Student: The target is a bacterial MmcQ/YjbR family DNA-binding protein: MARAGRCRCRPGRVQAGCRVSARGSPPLDRALVNLSTARRLALSLPDVTEEDHHGRPSFRVRGRIFATVPDQEHLNIFIEPMDVDGVVRLDPDVFAPVMWGQEVKGVRVHLPRASSVMVRDLLTAAWRRKAPKRGR

The starting nanobody, numbered sequentially along its chain, is: EVQLLESGGGLVQPGGSLRLSCAASGRTLSRLYTAWFRQAPGKERELVSEILTSTFNIYADSVKGRFTISRDNSKNTLYLQMNSLKPEDTAVYYCNALEKRRDGIVEYWGQGTLVTVSS

Predicted structure:
Amino acid sequence: MARAGRCRCRPGRVQAGCRVSARGSPPLDRALVNLSTARRLALSLPDVTEEDHHGRPSFRVRGRIFATVPDQEHLNIFIEPMDVDGVVRLDPDVFAPVMWGQEVKGVRVHLPRASSVMVRDLLTAAWRRKAPKRGR
Amino acid sequence: EVQLLESGGGLVQPGGSLRLSCAASGRTLSRLYTAWFRQAPGKERELVSEILTSTFNIYADSVKGRFTISRDNSKNTLYLQMNSLKPEDTAVYYCNALEKRRDGIVEYWGQGTLVTVSS
Repeated sequence: MARAGRCRCRPGRVQAGCRVSARGSPPLDRALVNLSTARRLALSLPDVTEEDHHGRPSFRVRGRIFATVPDQEHLNIFIEPMDVDGVVRLDPDVFAPVMWGQEVKGVRVHLPRASSVMVRDLLTAAWRRKAPKRGR
Repeated sequence: EVQLLESGGGLVQPGGSLRLSCAASGRTLSRLYTAWFRQAPGKERELVSEILTSTFNIYADSVKGRFTISRDNSKNTLYLQMNSLKPEDTAVYYCNALEKRRDGIVEYWGQGTLVTVSS
């Protein structure tokens, strides 16, 4: 069986991939956000890896966590603590504060009710906060 | 360049089972973020299942408990075990892989394999 340079559903053993996107986001305008979409948004940022964190996925930039996945419907995004109240007030049904004791650490996003634009913006802000600034 | 080749689709009766395979070439699947999507006629493509970390997989609510995603790194192949199939599972199933680059991702799609669930 021979394969070469074909882009087809079922013609045998070998097919070329049909589409390659260097910055692939779904072509979604206001589609529902799910964890797969949020993951793709996070991984599209520079130097991001997905790593285990206590049995849950985390997104890190050069080892520093900027988002974690508590469950399939939520994303914790560690933006600047002083911005958290403002984000929560935009839509308290979508956003809640993430607390460590009395300390605000970021926002929890209810993904099925969030827009992809808002999730992208929050992920970018958290990433920028944690992106390499020291250690050369 | 990553190439993805799906197989294992076909016609099956309701309640039946199928196992889909996605053979990858050009890169080791263990270095990729892999998923199955499906698209029924006239509908949007939807996530079926995705491998995130080695201990965490996600499933669409409609398939949870019936489908199992897995990967065999020695065969460089992603699998979808589909049990208790329903007519609503009829779709073209696509293998998907994301390759992380320094400043972004590259997304690869297979050509798809048709699954028809019908009496």

Tutor: Every structure here is modeled, and every verdict on binding is a prediction drawn from those models rather than a measurement.

Student: If the starting design acquires L29I and Y33T, which way does predicted binding move?

Tutor: Sharply downward. In CDR1, L29 has no steady target contact, while Y33 rests against the target's R39, L43 and E50. The mutant cannot be placed confidently on the target. Y33T is the likelier cause, since it alters the interface directly, but this pair cannot establish that.

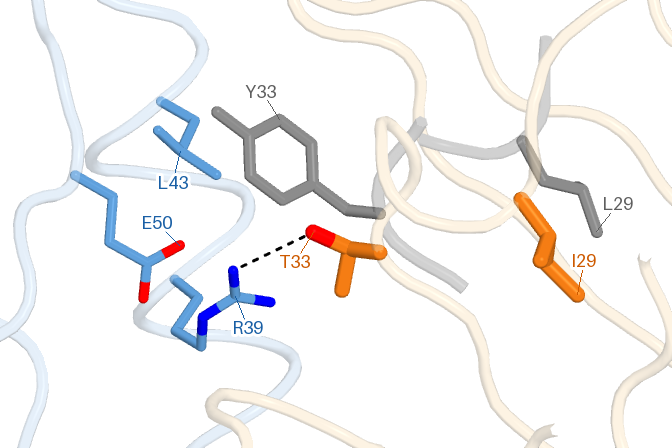
Y33T and L29I near target R39, L43 and E50, with old side chains gray, new ones orange and target residues blue. Throughout, dashed lines are the polar contacts of just the one model drawn; the text counts only contacts that most of the models share.

Student: Does the I105P mutant retain, exceed or fall short of the running best's predicted binding?

Tutor: It falls far short. I105, in CDR3, makes a hydrophobic contact with target L43, and with proline no reliable pose emerges. Proline shortens the side chain's reach and constrains the backbone, either of which could disturb this loop.

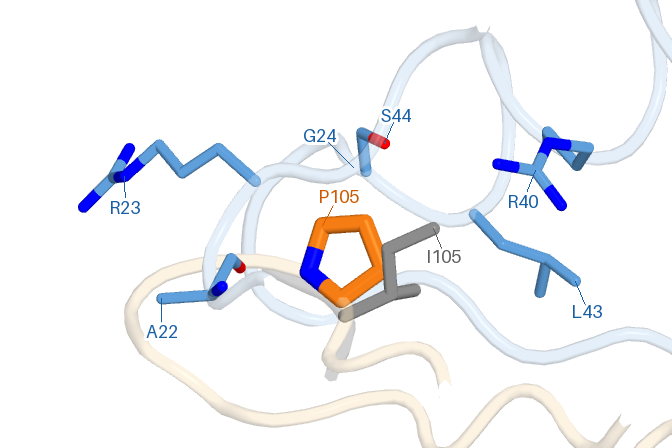
I105P overlaid on the earlier pose, near target R40, L43 and S44.

Student: Do I58V and E107S sacrifice predicted binding strength?

Tutor: Yes, some is sacrificed. I58 in CDR2 lies against target L35 and Q72, and E107 in CDR3 forms a salt bridge with target R40. Valine is shorter and serine is uncharged, so both interactions could suffer, though the mutant's placement is too uncertain to say.

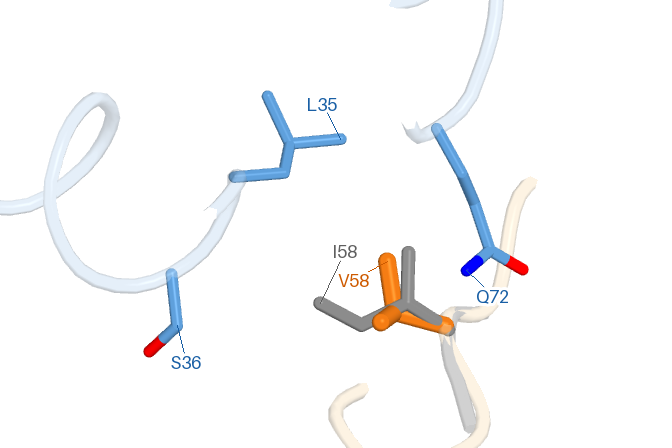
I58V beside target L35, S36 and Q72.

Student: Is the predicted effect of D103W on affinity enhancing, neutral or detrimental?

Tutor: Neutral. D103 in CDR3 only grazes target S44 and P46, whereas tryptophan reaches target A4 and G5. The binder shifts, bringing its K100 against target L43 and its I105 against R40. These extra contacts bring no clear gain, so we keep the starting design.

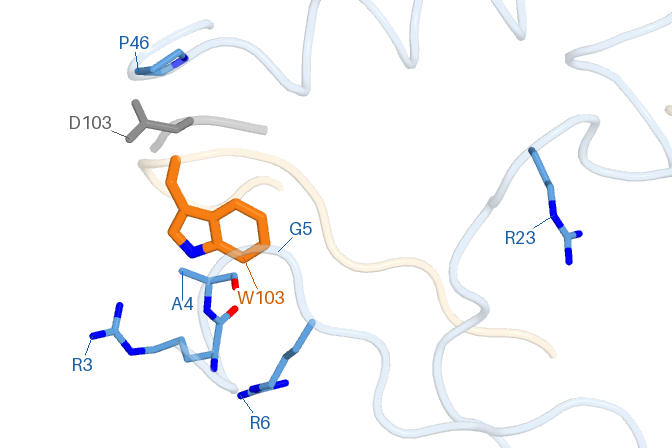
D103W with target A4, G5 and P46 among the nearby residues.

Student: Suppose we swap in L29I and N57S. Is that a predicted upgrade?

Tutor: Yes, an upgrade, and both substitutions are carried forward. Position 29 has no steady contact either way, and in CDR2 the serine gives up N57's faint touch on target Q72. The binder repositions: L52 gains a backbone hydrogen bond to target R39, K100 meets L43, and I105 meets R40, while T53 loses its hydrogen bond and packing with target E50. The benefit seems indirect, and neither substitution can be credited alone.

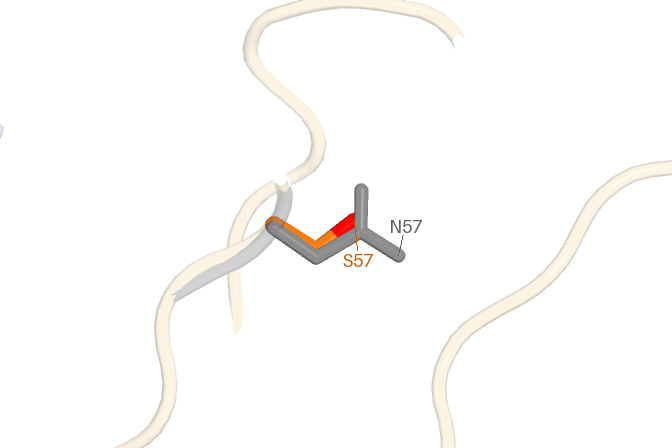
N57S, with the old binder overlaid on the new pose and no target residue close enough to draw.

Student: Can you tell me whether N96Q improves the modeled affinity?

Tutor: No, it drops. N96, at the base of CDR3, hydrogen-bonds to target R40. Glutamine makes no steady contact, and the pose moves. It offers the same amide on a longer arm, which suggests that this bond depends on exact reach.

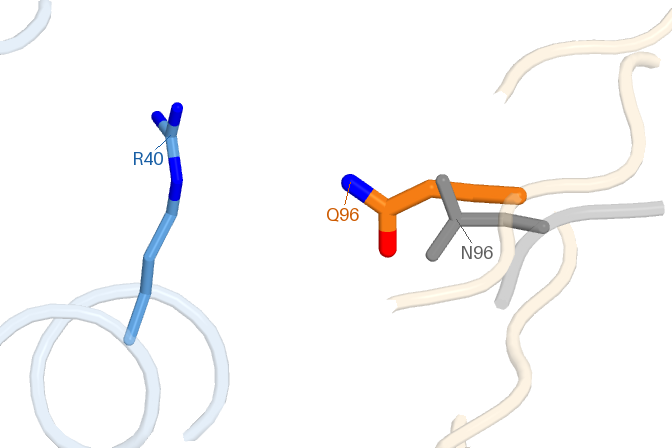
N96Q beside target R40.

Student: If the running best acquires K100Y and I105N, where is binding expected to go?

Tutor: Steeply downward. K100 in CDR3 hydrogen-bonds to the backbone of target L43 and L45 and lies along L43 and V48, while I105 touches R40 and L43. The mutant has no dependable pose. Tyrosine cannot reproduce lysine's flexible stem and charged tip, and asparagine puts a polar group against a leucine, so either could be responsible.

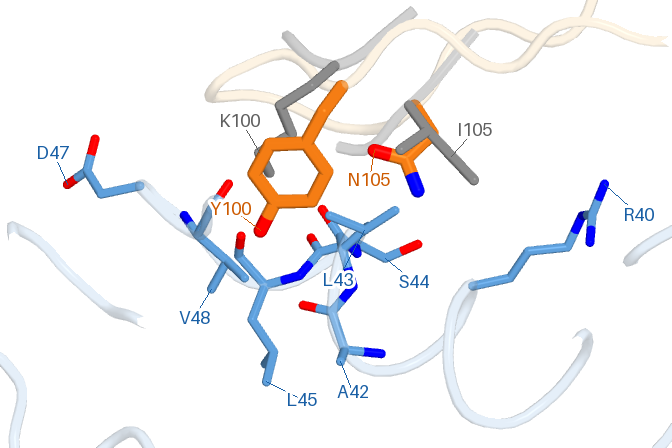
K100Y and I105N overlaid on the earlier pose, near target R40, L43, L45 and V48.

Student: With E50G and Y59S, is the running best's predicted binding retained, exceeded or missed?

Tutor: Missed by a wide margin. The binder's E50, in CDR2, hydrogen-bonds to target S36 and forms salt bridges with R39 and R40. The binder's Y59 makes a backbone hydrogen bond to target Q72. The mutant finds no convincing placement. Serine could in principle keep a backbone bond, so I suspect the loss of the acid facing two arginines, although it is not tested alone.

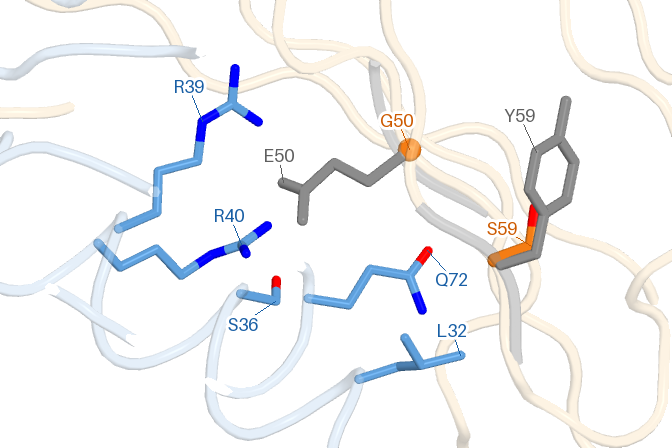
E50G and Y59S overlaid on the earlier pose, near target S36, R39, R40 and Q72.

Student: Does Y33G sacrifice modeled binding strength?

Tutor: No, it improves greatly, and this becomes the running best. The tyrosine's packing against target R39, L43 and E50 gives way to a mere brush with R39, and the pose adjusts. Lost contacts do not explain a gain, but perhaps removing the side chain lets neighboring residues settle better. The earlier threonine mutant suggests that just being smaller may not suffice.

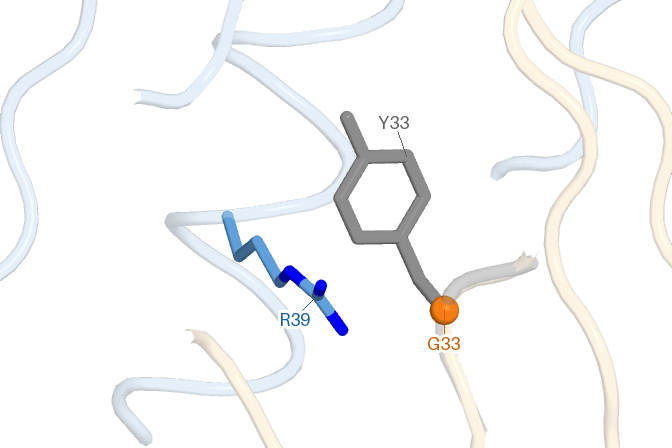
Y33G near target R39, with the old binder overlaid on the new pose.

Student: How would you classify the predicted effect of I105V with E107A: enhancing, neutral or detrimental?

Tutor: Strongly detrimental. I105 sits against target R40 and L43, and E107 both touches R40 and pairs with its charge. No trustworthy pose remains. Valine trims the hydrophobic surface and alanine removes the acid, so the pair may weaken the hold on R40 from two sides.

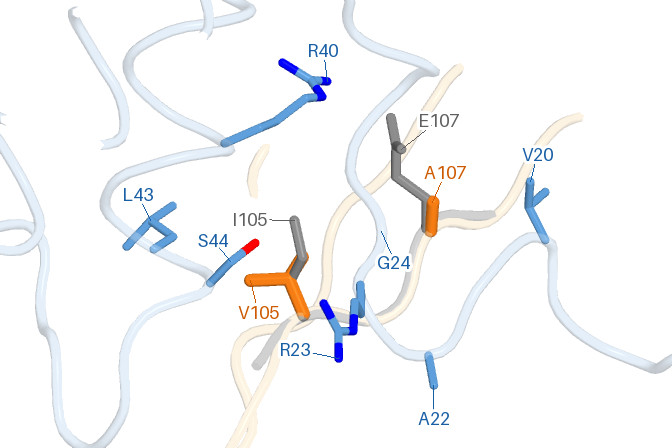
I105V and E107A overlaid on the earlier pose, near target R40, L43 and S44.

Student: Suppose I51F and Y59V go in. Would the models call that an upgrade?

Tutor: No, a downgrade. In CDR2, I51's backbone hydrogen bond to target R39 dwindles to a slight touch with phenylalanine. V59 keeps the backbone bond to target Q72, so that bond does not require tyrosine. However, the binder's L52 loses its bond to R39, and I58 loses contact with Q72. One or both substitutions probably distort the CDR2 strands.

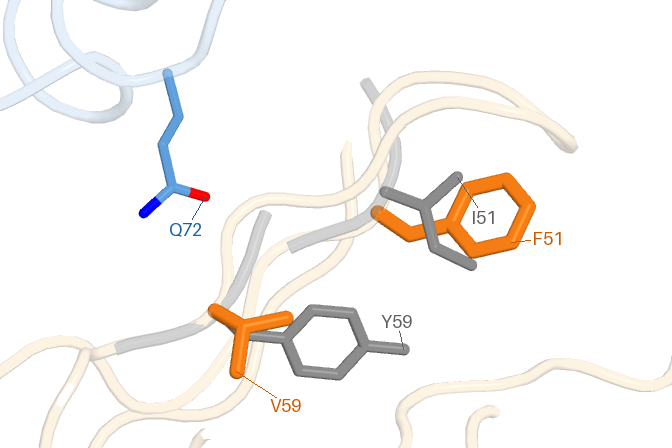
Y59V and I51F, with target Q72.

Student: Does I51W by itself improve predicted affinity?

Tutor: No, it drops steeply. Tryptophan has no steady target contact, so I51's bond to R39 is gone. As the pose shifts, the binder's L52 loses both its bond to R39 and its packing on L35, while T53 gains a hydrogen bond to the backbone of target G55. As with phenylalanine, a bulky ring here may displace the neighboring residue.

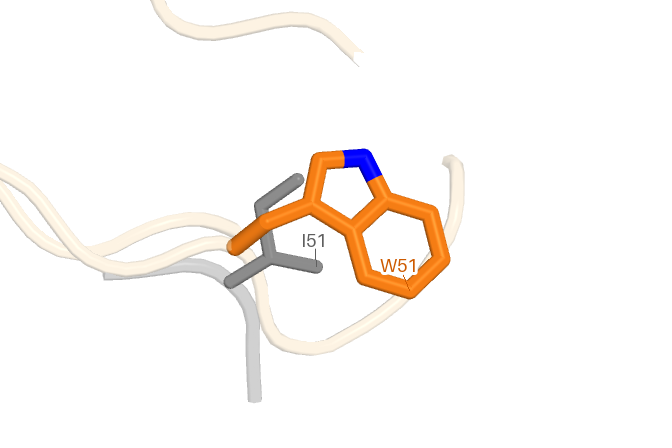
I51W, with the old binder overlaid on the new pose and no target residue within drawing range.

Student: If the running best takes on G33D and R101S, which direction does modeled binding move?

Tutor: Far downward, with no confident placement. G33 just skims target R39, and R101 in CDR3 has no steady contact. Aspartate might seem a good partner for R39, but it refills the space that glycine opened and brings negative charge toward target E50. That fits a preference for glycine, though R101S could also contribute.

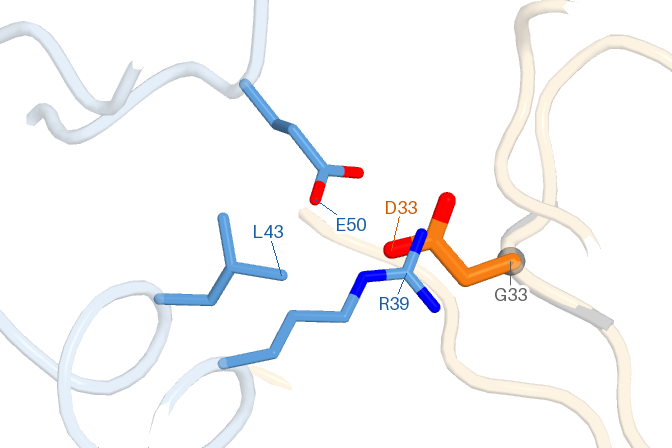
G33D overlaid on the earlier pose, near target R39, L43 and E50.

Student: Is the I51Q mutant predicted to retain, exceed or fall short of the running best's binding?

Tutor: It retains it, so the running best stays. Glutamine only brushes target R39, without I51's backbone bond, but L52 keeps its contacts. That suggests the bond at position 51 is dispensable, and that the aromatic mutants suffer more from disturbing their neighbors.

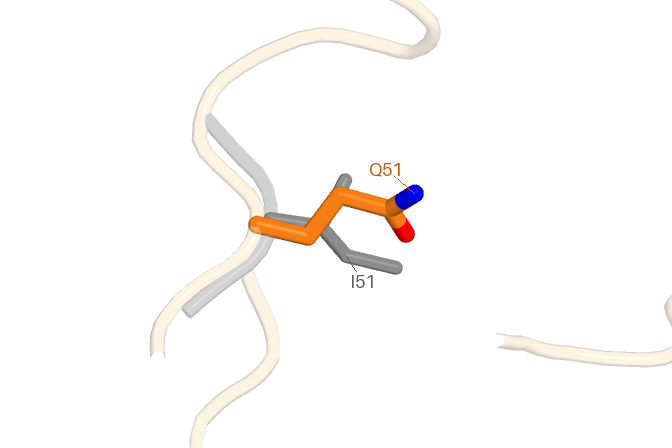
I51Q, with no target residue near enough to show.

Student: Do L98F and G104R cost any predicted binding strength?

Tutor: No, strength improves, and both are carried forward. In CDR3, L98 lies against target R39 and R40, and phenylalanine extends that contact to L43. A flat ring suits both arginine side chains and leucine. Position 104 only grazes target S44 and L43, before and after. Meanwhile, the binder's D103 comes to rest on target P46 and escapes the like charge of D47. Better packing and less repulsion may both help, but the substitutions' shares are unknown.

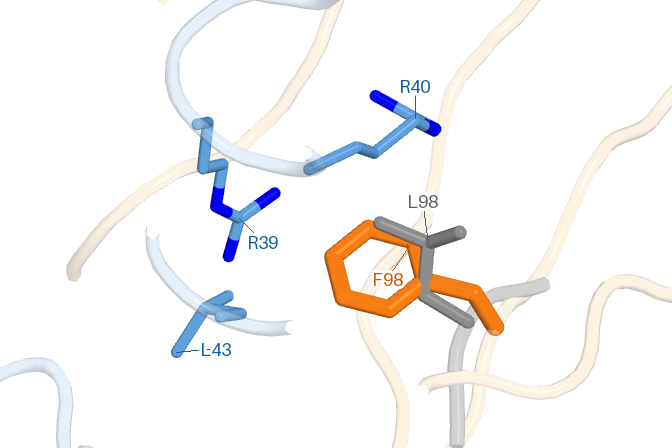
L98F beside target R39, R40 and L43.

Student: Are Y59H and F98W together expected to be enhancing, neutral or detrimental?

Tutor: Severely detrimental. Y59 supplies its backbone bond to target Q72, and F98 nestles among R39, R40 and L43. The mutant yields no reliable pose. Tryptophan may be too large for that space, but every mutant that changes Y59 has also ranked lower, so histidine remains a suspect.

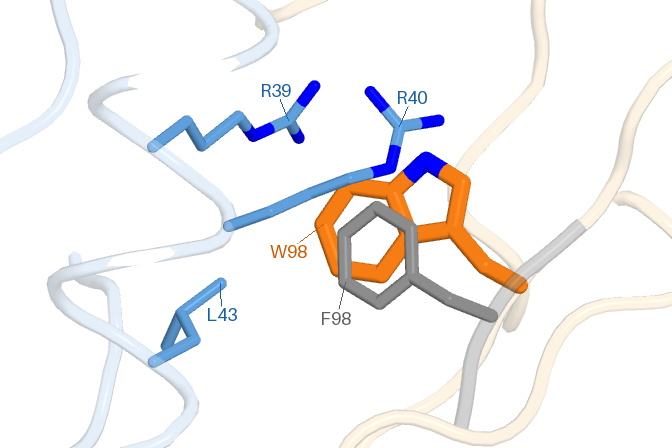
F98W beside target R39, R40 and L43.

Student: Suppose we swap in R104G and I105A. Is that an upgrade in predicted binding?

Tutor: No, a large downgrade. Position 104 still just grazes target L43 and S44, but alanine abandons I105's packing against R40 and L43 and only brushes V20. The pose shifts, and the binder loses T53's contact with target E50, T55's hydrogen bond to D52, and D103's contact with P46. Glycine at 104 served in earlier running bests, so I105A is the likelier cause.

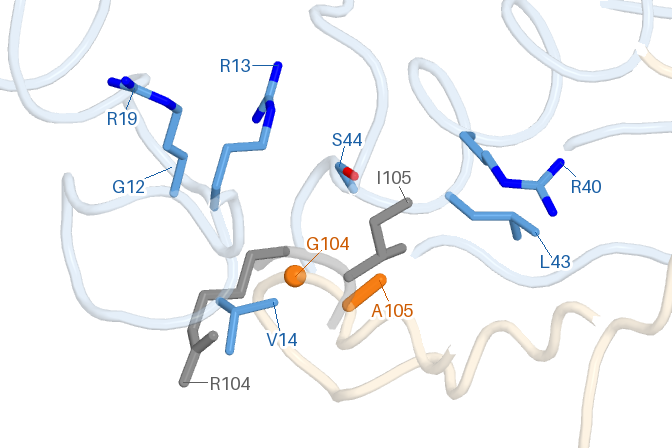
I105A and R104G, with target R40, L43 and S44 among the residues shown.

Student: Which design comes out best overall?

Tutor: The one carrying L29I, Y33G, N57S, L98F and G104R. It is predicted to bind far better than the start, with a confidently modeled interface. Its sequence is: EVQLLESGGGLVQPGGSLRLSCAASGRTISRLGTAWFRQAPGKERELVSEILTSTFSIYADSVKGRFTISRDNSKNTLYLQMNSLKPEDTAVYYCNAFEKRRDRIVEYWGQGTLVTVSS

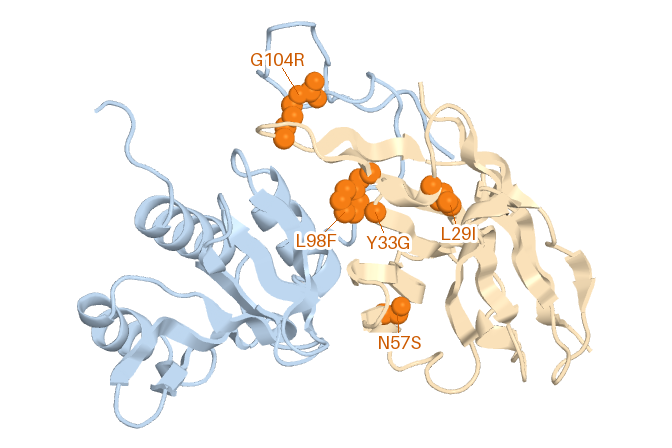
The final complex, with the target pale blue, the binder pale orange and side chains that differ from the start as orange spheres.

Student: What does this target want from a binder?

Tutor: The predictions favor a close fit around the target helix bearing S36, R39, R40 and L43. On the binder, they favor acids at 50 and 107 to meet the arginines, asparagine at 96 to hydrogen-bond with R40, and phenylalanine at 98 and isoleucine at 105 to cover R40 and L43. Lysine at 100 reaches the target backbone at the end of that helix. In CDR2, L52, F56 and I58 provide hydrophobic packing across target L35, P57 and V69, and Y59's backbone holds Q72. Glycine at 33 gives the clearest single gain.

The predictions argue against aromatic rings at 51, a longer amide at 96 and proline at 105. Less certainly, because these changes come in pairs, they also disfavor removing either acid, shrinking I105 or making it polar, replacing K100 or Y59, enlarging 98 to tryptophan, and putting threonine or aspartate at 33.